# Designing a minibinder against a haloacid dehalogenase

The target is a haloacid dehalogenase from Brucellaceae.

Target sequence: MTFHSVWLRPARGDLQFLETIVRDLALRFDTPVFEPHATLIPDMERSAEELQPLILSLAMGRKPLDIRIEGITSTEAYFRSFYAALEKTPPLMDLKRDTIGISGMDDLASFVPHVSLAYGVPDTPEKHDEMKRLSVALSGRMLRFDRMVIVSSSNMTPIDQWIVKNEIYLAG

Starting binder: MDPLEELLEQLRNSGDPQARFMARQLRWLAKTGFADELSEAAERGSPEAIMALLRRHMADDDH

Predicted complex (target, then binder):
Amino acid sequence: MTFHSVWLRPARGDLQFLETIVRDLALRFDTPVFEPHATLIPDMERSAEELQPLILSLAMGRKPLDIRIEGITSTEAYFRSFYAALEKTPPLMDLKRDTIGISGMDDLASFVPHVSLAYGVPDTPEKHDEMKRLSVALSGRMLRFDRMVIVSSSNMTPIDQWIVKNEIYLAG
Amino acid sequence: MDPLEELLEQLRNSGDPQARFMARQLRWLAKTGFADELSEAAERGSPEAIMALLRRHMADDDH
């Protein structure tokens, strides 16, 4: 059985910028390095072959998404313990709405668009100090997401085994 | 040695990527307030109990 998620991938310059932050935080907090992204559809028990035509159709006619970072925050969840919260722009929310027919998940109301910068950071004063610093540095920054990617992944899959299977551009 | 710390060290040193990933997640759970539950499960020698705790905390956790 295989699980796949669908991500919004930042444009190259923004991706490189975010990758630098992810690596720095991984060093600071002894946490994993991973590719920064904004999850559009969480892990589904569906093959990449099944998803590819559906995601291609979803991407058809859509432009890259320009989305502002609203701030840096955390939850008690492992994968959302240190993240950039993203503005819920109308194009993003329209895109997310259209994913429900693919995923069968009624998750629009609960959707919290975000880019994680670190995973599994314990709730320490050092974490909160770094969150404040990055919130000052990053709030208001525009990120461009120009691709949707289908990724072999699950919340129990080792991060070094998350594999991009398909990449589909938001070309307009 | 604390049974939980012994388990975590065993997982970390196994050479298996799945075990190393689990060790990171379990250590994080211990540091976020679930150390006693994990220690109790480790003392029972119950891999099923440890996996159940981990799955419960990872459910609905989107990466």

The structures and binding outcomes described here are all computed predictions, with no experimental measurements behind them.

## Helix 2 and the binder's C-terminal end

Design 1 carries R24H, and its predicted complex appears more stable than that of the starting binder. Like the arginine, this helix 2 histidine hydrogen-bonds to the backbone of target D30 and rests against T31 and P32. It also reaches target G120 and Y78, with a hydrogen bond to the latter, so the compact ring probably suits this surface better. Design 1 becomes the template, the best design so far, on which further swaps are made.

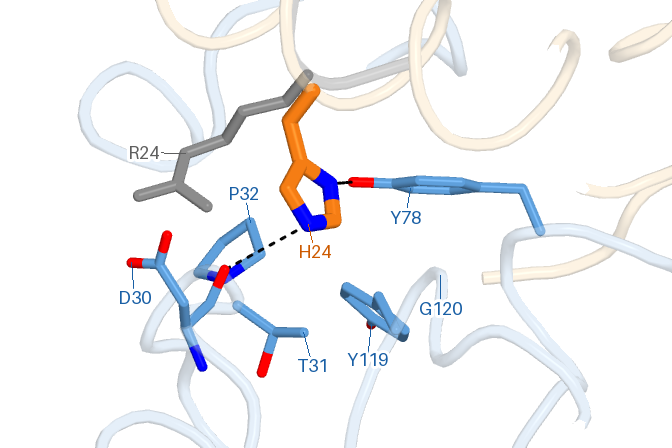
R24H beside target D30, T31, P32, Y78 and G120, with the old side chain in gray, the new one in orange and target residues in blue. These views use one predicted model apiece and draw its polar contacts as dashes; the description keeps to bonds found in a majority of the models.

Design 2 combines K31A, I50M, L54V and H63P, and the predicted verdict is an equivalent binder. The smaller A31 and V54 still meet target P122 and M156, respectively, while position 50 makes no lasting contact. At the tip of the binder's tail, proline gives up hydrogen bonds to target H37, D43 and Y119 but settles against S154 and N155, perhaps an even trade. The template is unchanged.

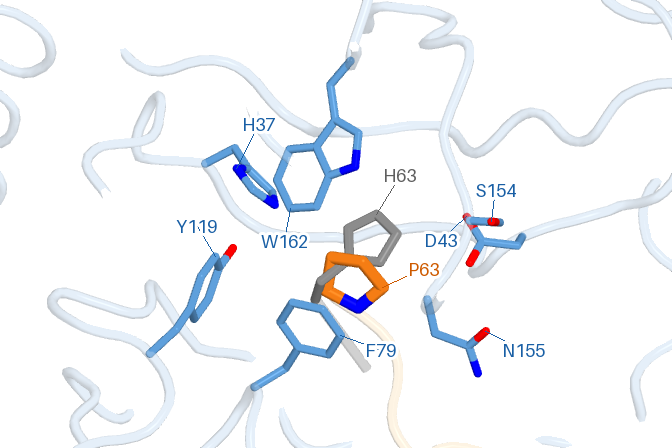
H63P among target H37, D43, F79, Y119, S154, N155 and W162.

Modelling design 3, R55M, suggests essentially unchanged binding. The helix 4 arginine only grazes target M156, whereas methionine lies against it. This nonpolar pairing apparently adds little, and the swap is not kept.

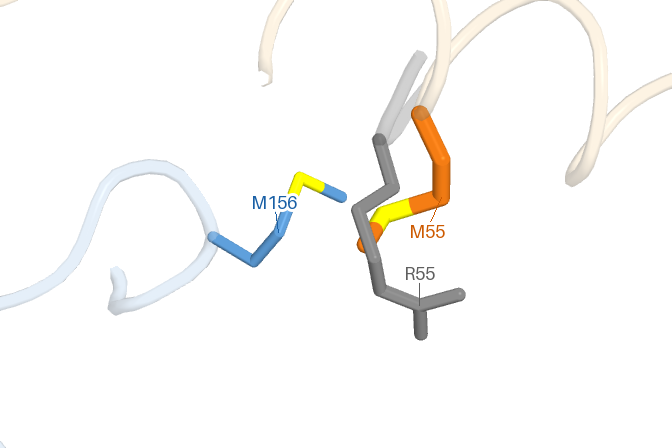
R55M next to target M156.

Design 4 makes the swaps K31M and D61T, and the predicted outcome is an improvement. M31 touches target P122 as the lysine did. In the tail, T61 abandons the aspartate's salt bridge to target R80 and its hydrogen bonds to the Y78 and F79 backbone, lying against D43 and N155 instead. Binder D60 takes over the salt bridge, which may cushion the loss. Neither swap can be credited alone, and both enter the template.

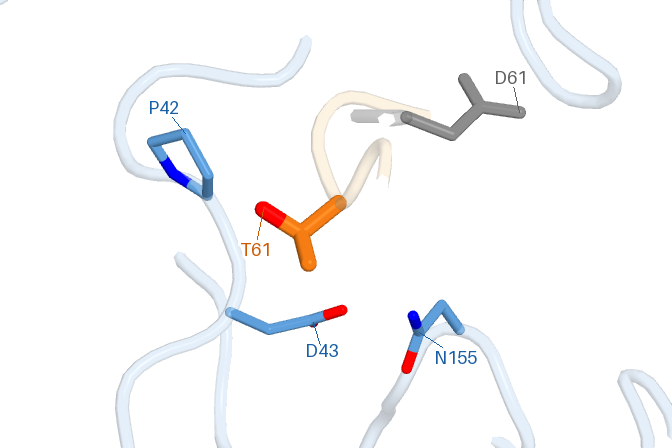
D61T near target P42, D43 and N155, with the old binder overlaid on the new pose.

Relative to the template, design 5 (Q18K, D60Y, D62M and H63W) seems to strongly disfavor complex formation in the model. K18 loses the glutamine's hydrogen bond to the backbone of target M156. Y60 cannot form the salt bridge to target R80, which M62 merely touches. The bulky W63 lies on target T39 and P42, without the histidine's hydrogen bonds to H37, D43 and Y119. These combined polar losses plausibly explain the decline, and the swaps are discarded.

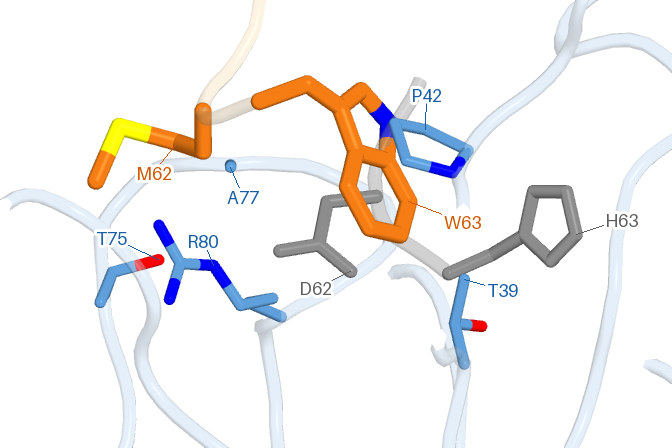
H63W and D62M near target T39, P42 and R80, with the old binder overlaid on the new pose.

## Helix 2 along the target's loops

The outcome of design 6, W28F with T61D, is a predicted gain in binding. Tryptophan at position 28 contacts target A77, Y78 and G120. The smaller phenylalanine keeps these and adds E76, S81, V121 and P122, suggesting a closer fit between the two loops. The restored D61 recovers its bonds to the backbone of target Y78 and F79 and takes the R80 salt bridge back from binder D60. Either swap may contribute, and both are carried forward.

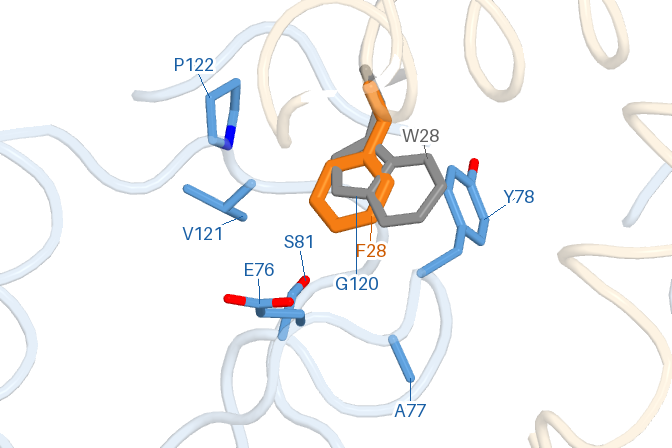
W28F among target E76, A77, Y78, S81, G120, V121 and P122.

Carrying R12Q, F21I, F28I and D60A, design 7 gives a predicted complex that appears far less stable than the template's. The binder cannot be placed reliably, so its new contacts are unknown. In the template, R12 and D60 scarcely engage the target, whereas F28 sits between loops and F21 spans target Y78, F79 and M156 through I159. Removing both rings is thus a likely cause. The template stands.

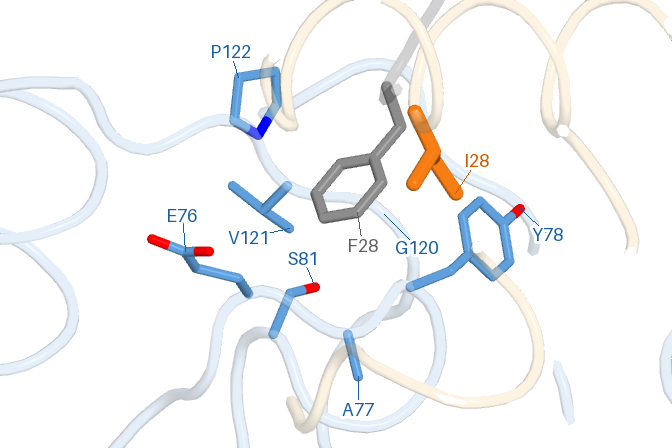
F28I overlaid on the earlier design's pose, near target E76, Y78, S81, G120 and P122.

Design 8 brings together F21Q, H24F, D62H and H63P, and the computed verdict is an improved binder. Q21 trades broad packing for a hydrogen bond to the backbone of target T157. F24 stays on target T31 and P32 but lacks the histidine's bond to Y78, while binder R12 and R27 now engage target D30.

In the tail, P63 rests on target F79, S154, N155 and W162, and H62 supplies the hydrogen bond to target D43 that binder H63 used to make. This handover may help accommodate the proline. Although binder D61 loses its salt bridge, the four swaps together form the new template.

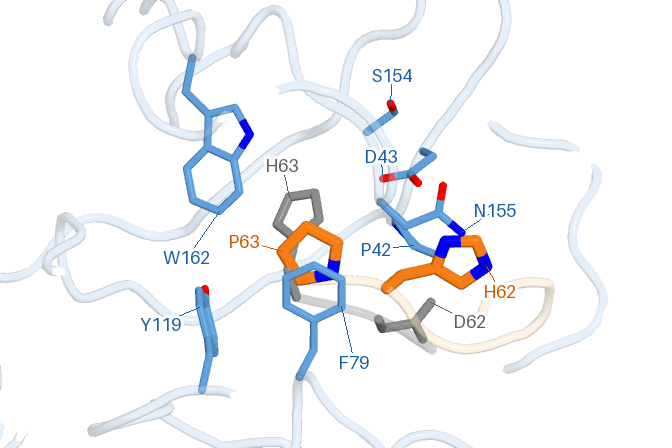
H63P and D62H near target P42, D43, F79, S154, N155 and W162.

Modelling design 9, with D2T, A19R, Q25I and T32M, suggests better binding. Positions 2 and 19 have no persistent target contact before or after. I25 forgoes a hydrogen bond to the backbone of target N155 but presents a nonpolar surface to Y78. M32 reaches target E76, P122 and D123, where the shorter threonine had no stable partner. Extended packing along helix 2 is a reasonable explanation, though no swap is isolated, and all four join the template.

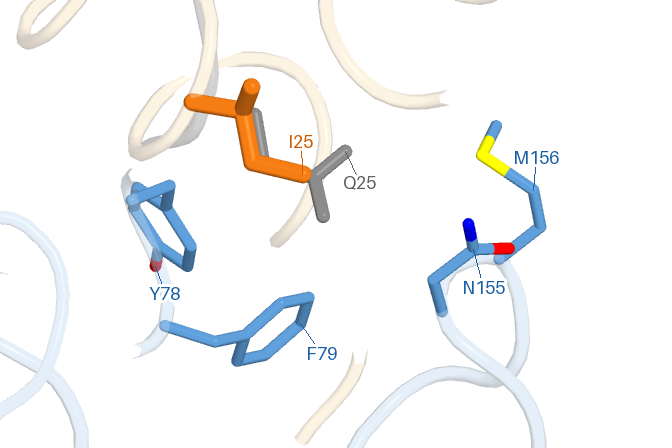
Q25I beside target Y78, F79, N155 and M156.

Design 10 introduces Q18L and F24I, and predicted binding declines sharply. Leucine touches target M156, but its side chain cannot hydrogen-bond to the backbone there. I24 retains target Y78 while losing T31 and P32. The links from binder R12 and R27 to target D30 also vanish, as does the bond from binder Q21 to target T157, which suggests a disturbance beyond the swapped sites. Neither swap is kept.

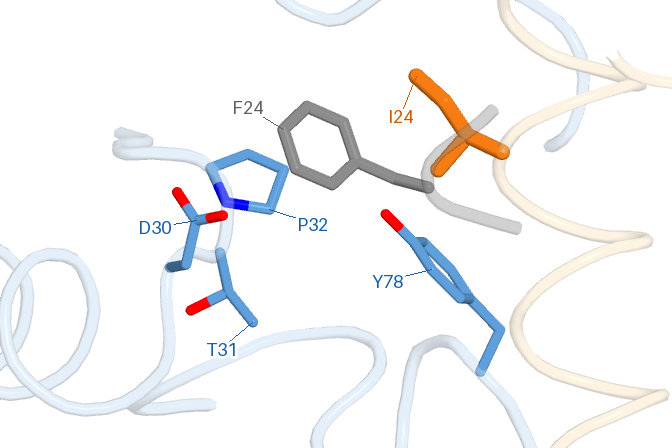
F24I beside target D30, T31, P32 and Y78.

## The far end of helix 2

Relative to the template, E6R and M31A in design 11 seem to leave predicted complex formation unaffected. Position 6, in helix 1, has no regular partner on the target. Alanine at 31 still touches target P122, although binder M32 no longer does. A long side chain therefore seems dispensable at 31, but the template stays as it is.

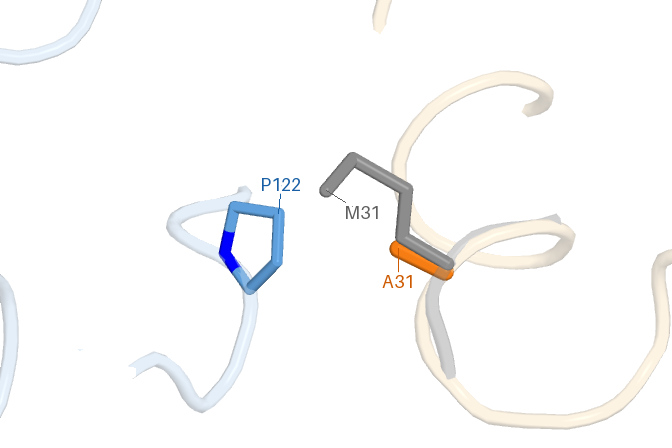
M31A next to target P122.

The outcome of design 12 (I25S, F28Y, M32R and M58K) is a predicted loss of binding. The small S25 only brushes target Y78. Y28 gains a hydrogen bond to the backbone of target E76 but loses A77 and S81, and R32 forms a salt bridge with target E76 while leaving P122 and D123. K58 adds a bond to target N155, yet binder Q18 and Q21 lose theirs to target M156 and T157. The new polar contacts apparently do not repay these losses, and the design is set aside.

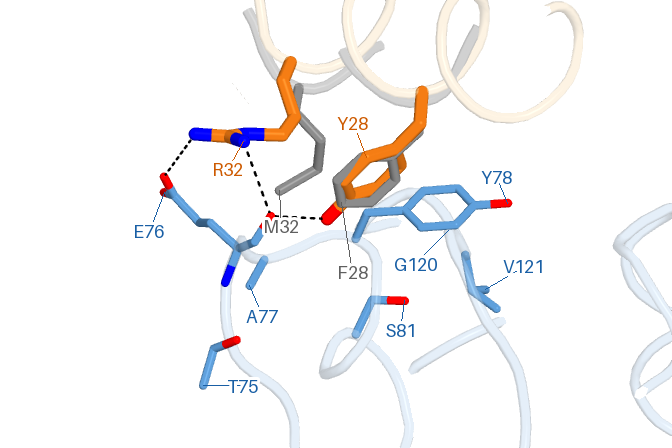
F28Y and M32R near target E76, A77, Y78, S81 and G120.

## The first turns and middle of helix 2

With Q18S, F24L, I25R and R27S, the modelled complex of design 13 appears much less stable than the template's. S18 hydrogen-bonds to target D160 in place of M156, and L24 keeps target T31 and P32 but not Y78. R25 stays on target Y78 and adds a bond to the N155 backbone. S27 loses the arginine's hydrogen bond and salt bridge to target D30, and binder R12 lets go of it too. Releasing this acidic residue may be part of the cost. None of the swaps is retained.

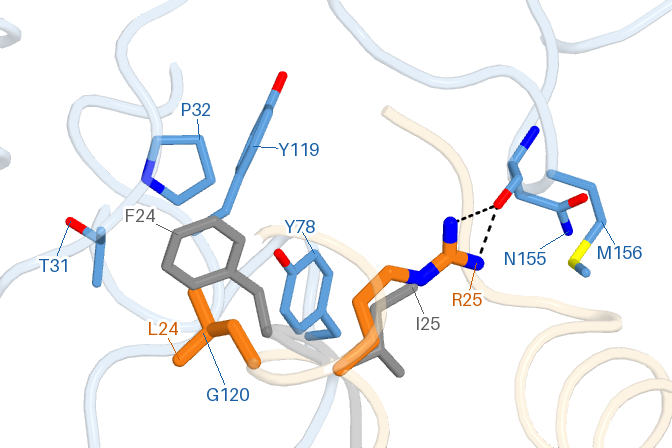
F24L and I25R near target T31, P32, Y78 and N155.

Design 14 contains R12N, P17M, I25F and F28M, and the predicted verdict is a severely impaired binder. The neutral N12 loses the salt bridge to target D30, and M17 lies on target T31 and P32 instead of P158 and D160. F25 adds contact with target F79, but M28 keeps only target E76 from the phenylalanine's pocket. Together these changes suggest that helix 2 has shifted out of its seat. The template remains.

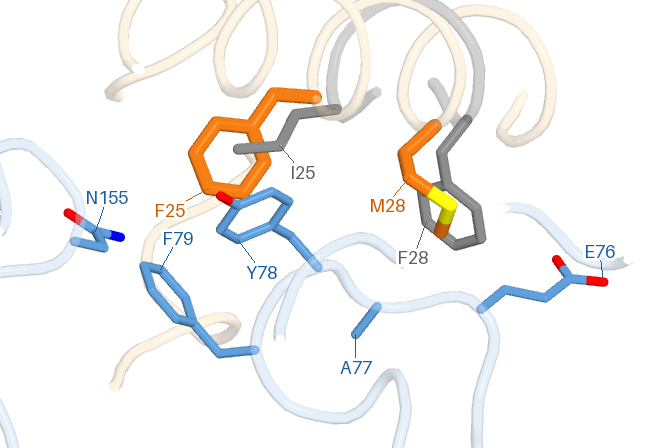
F28M and I25F near target E76, A77, Y78 and F79, with the old binder overlaid on the new pose.

Modelling design 15, with Q21F and H62D, suggests poorer binding. F21 touches more of the target, including F79 and N155 through I159, but gives up the glutamine's hydrogen bonds to the T157 and I159 backbone. In the tail, D62 loses the bond to target D43 and may be repelled by its like charge. Broader packing seems not to make up for these losses, although the two effects cannot be separated. Both swaps are dropped.

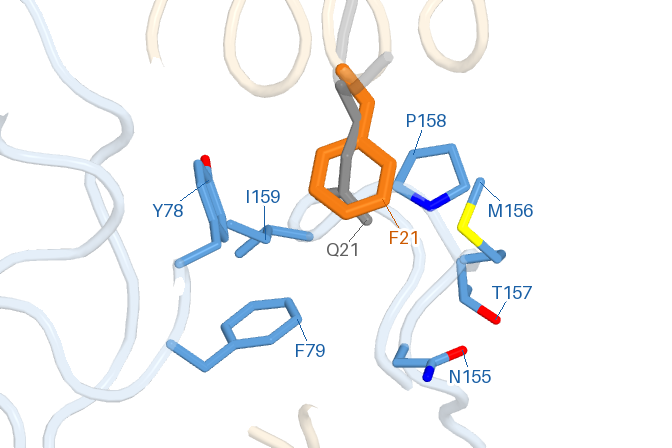
Q21F beside target Y78, F79 and N155 through I159.

Design 16 makes the swaps F24P, F28E, M31L and L54V, and the outcome is a steep decline in predicted binding. No dependable bound arrangement emerges, so any explanation rests on the template's contacts. Proline at 24 removes a ring from target T31, P32 and Y78 and may distort helix 2. Glutamate at 28 would put a charge in the phenylalanine's pocket, near the acidic target E76. The swaps at 31 and 54, beside target P122 and M156, are chemically milder. The template is kept.

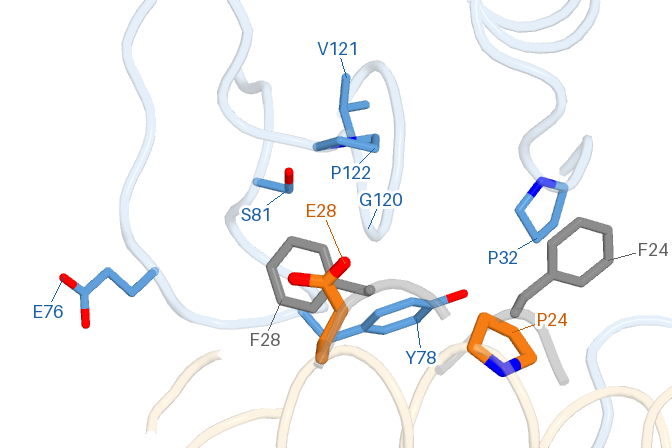
F28E and F24P with target P32, E76, Y78, S81, G120 and P122.

## The interface as a whole

Design 9 is the best overall, with a confidently modelled interface and far better predicted binding than the starting binder. Its net swaps are D2T, A19R, F21Q, R24F, Q25I, W28F, K31M, T32M, D62H and H63P.

Final binder: MTPLEELLEQLRNSGDPQRRQMAFILRFLAMMGFADELSEAAERGSPEAIMALLRRHMADDHP

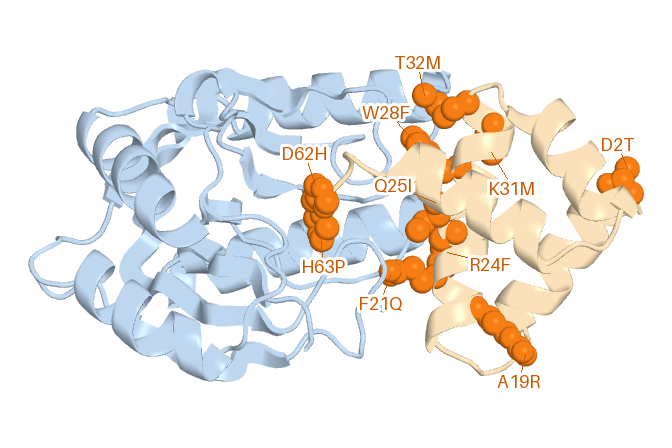
The final complex, with the target in pale blue, the binder in pale orange and side chains that differ from the start as orange spheres.

The predictions favor a nonpolar face on helix 2 around target Y78. Binder F28 fits between the target loops bearing Y78 and G120, a ring at 24 spans target T31, P32 and Y78, and binder I25 and M32 extend the packing. Polar contacts flank this face: glutamines at 18 and 21 bond to the target backbone between M156 and I159, and arginines at 12 and 27 pair with target D30.

Near the binder's C terminus, the favored arrangement places M58 on target Y78 and F79, with binder D61 bonding to their backbone. A histidine at 62 meets target D43, and a proline at 63 lies against target F79 and W162. Binder positions 6, 31, 50, 54 and 55 appear tolerant of at least some substitution.

Because most swaps come in groups, advice on single positions remains an inference. Within that limit, the predictions argue against nonaromatic residues at 24 or 28, proline in the middle of helix 2, and stripping away the partners of target D30 and D43. They also discourage trading the hydrogen bonds of binder Q18 and Q21 for hydrophobic bulk.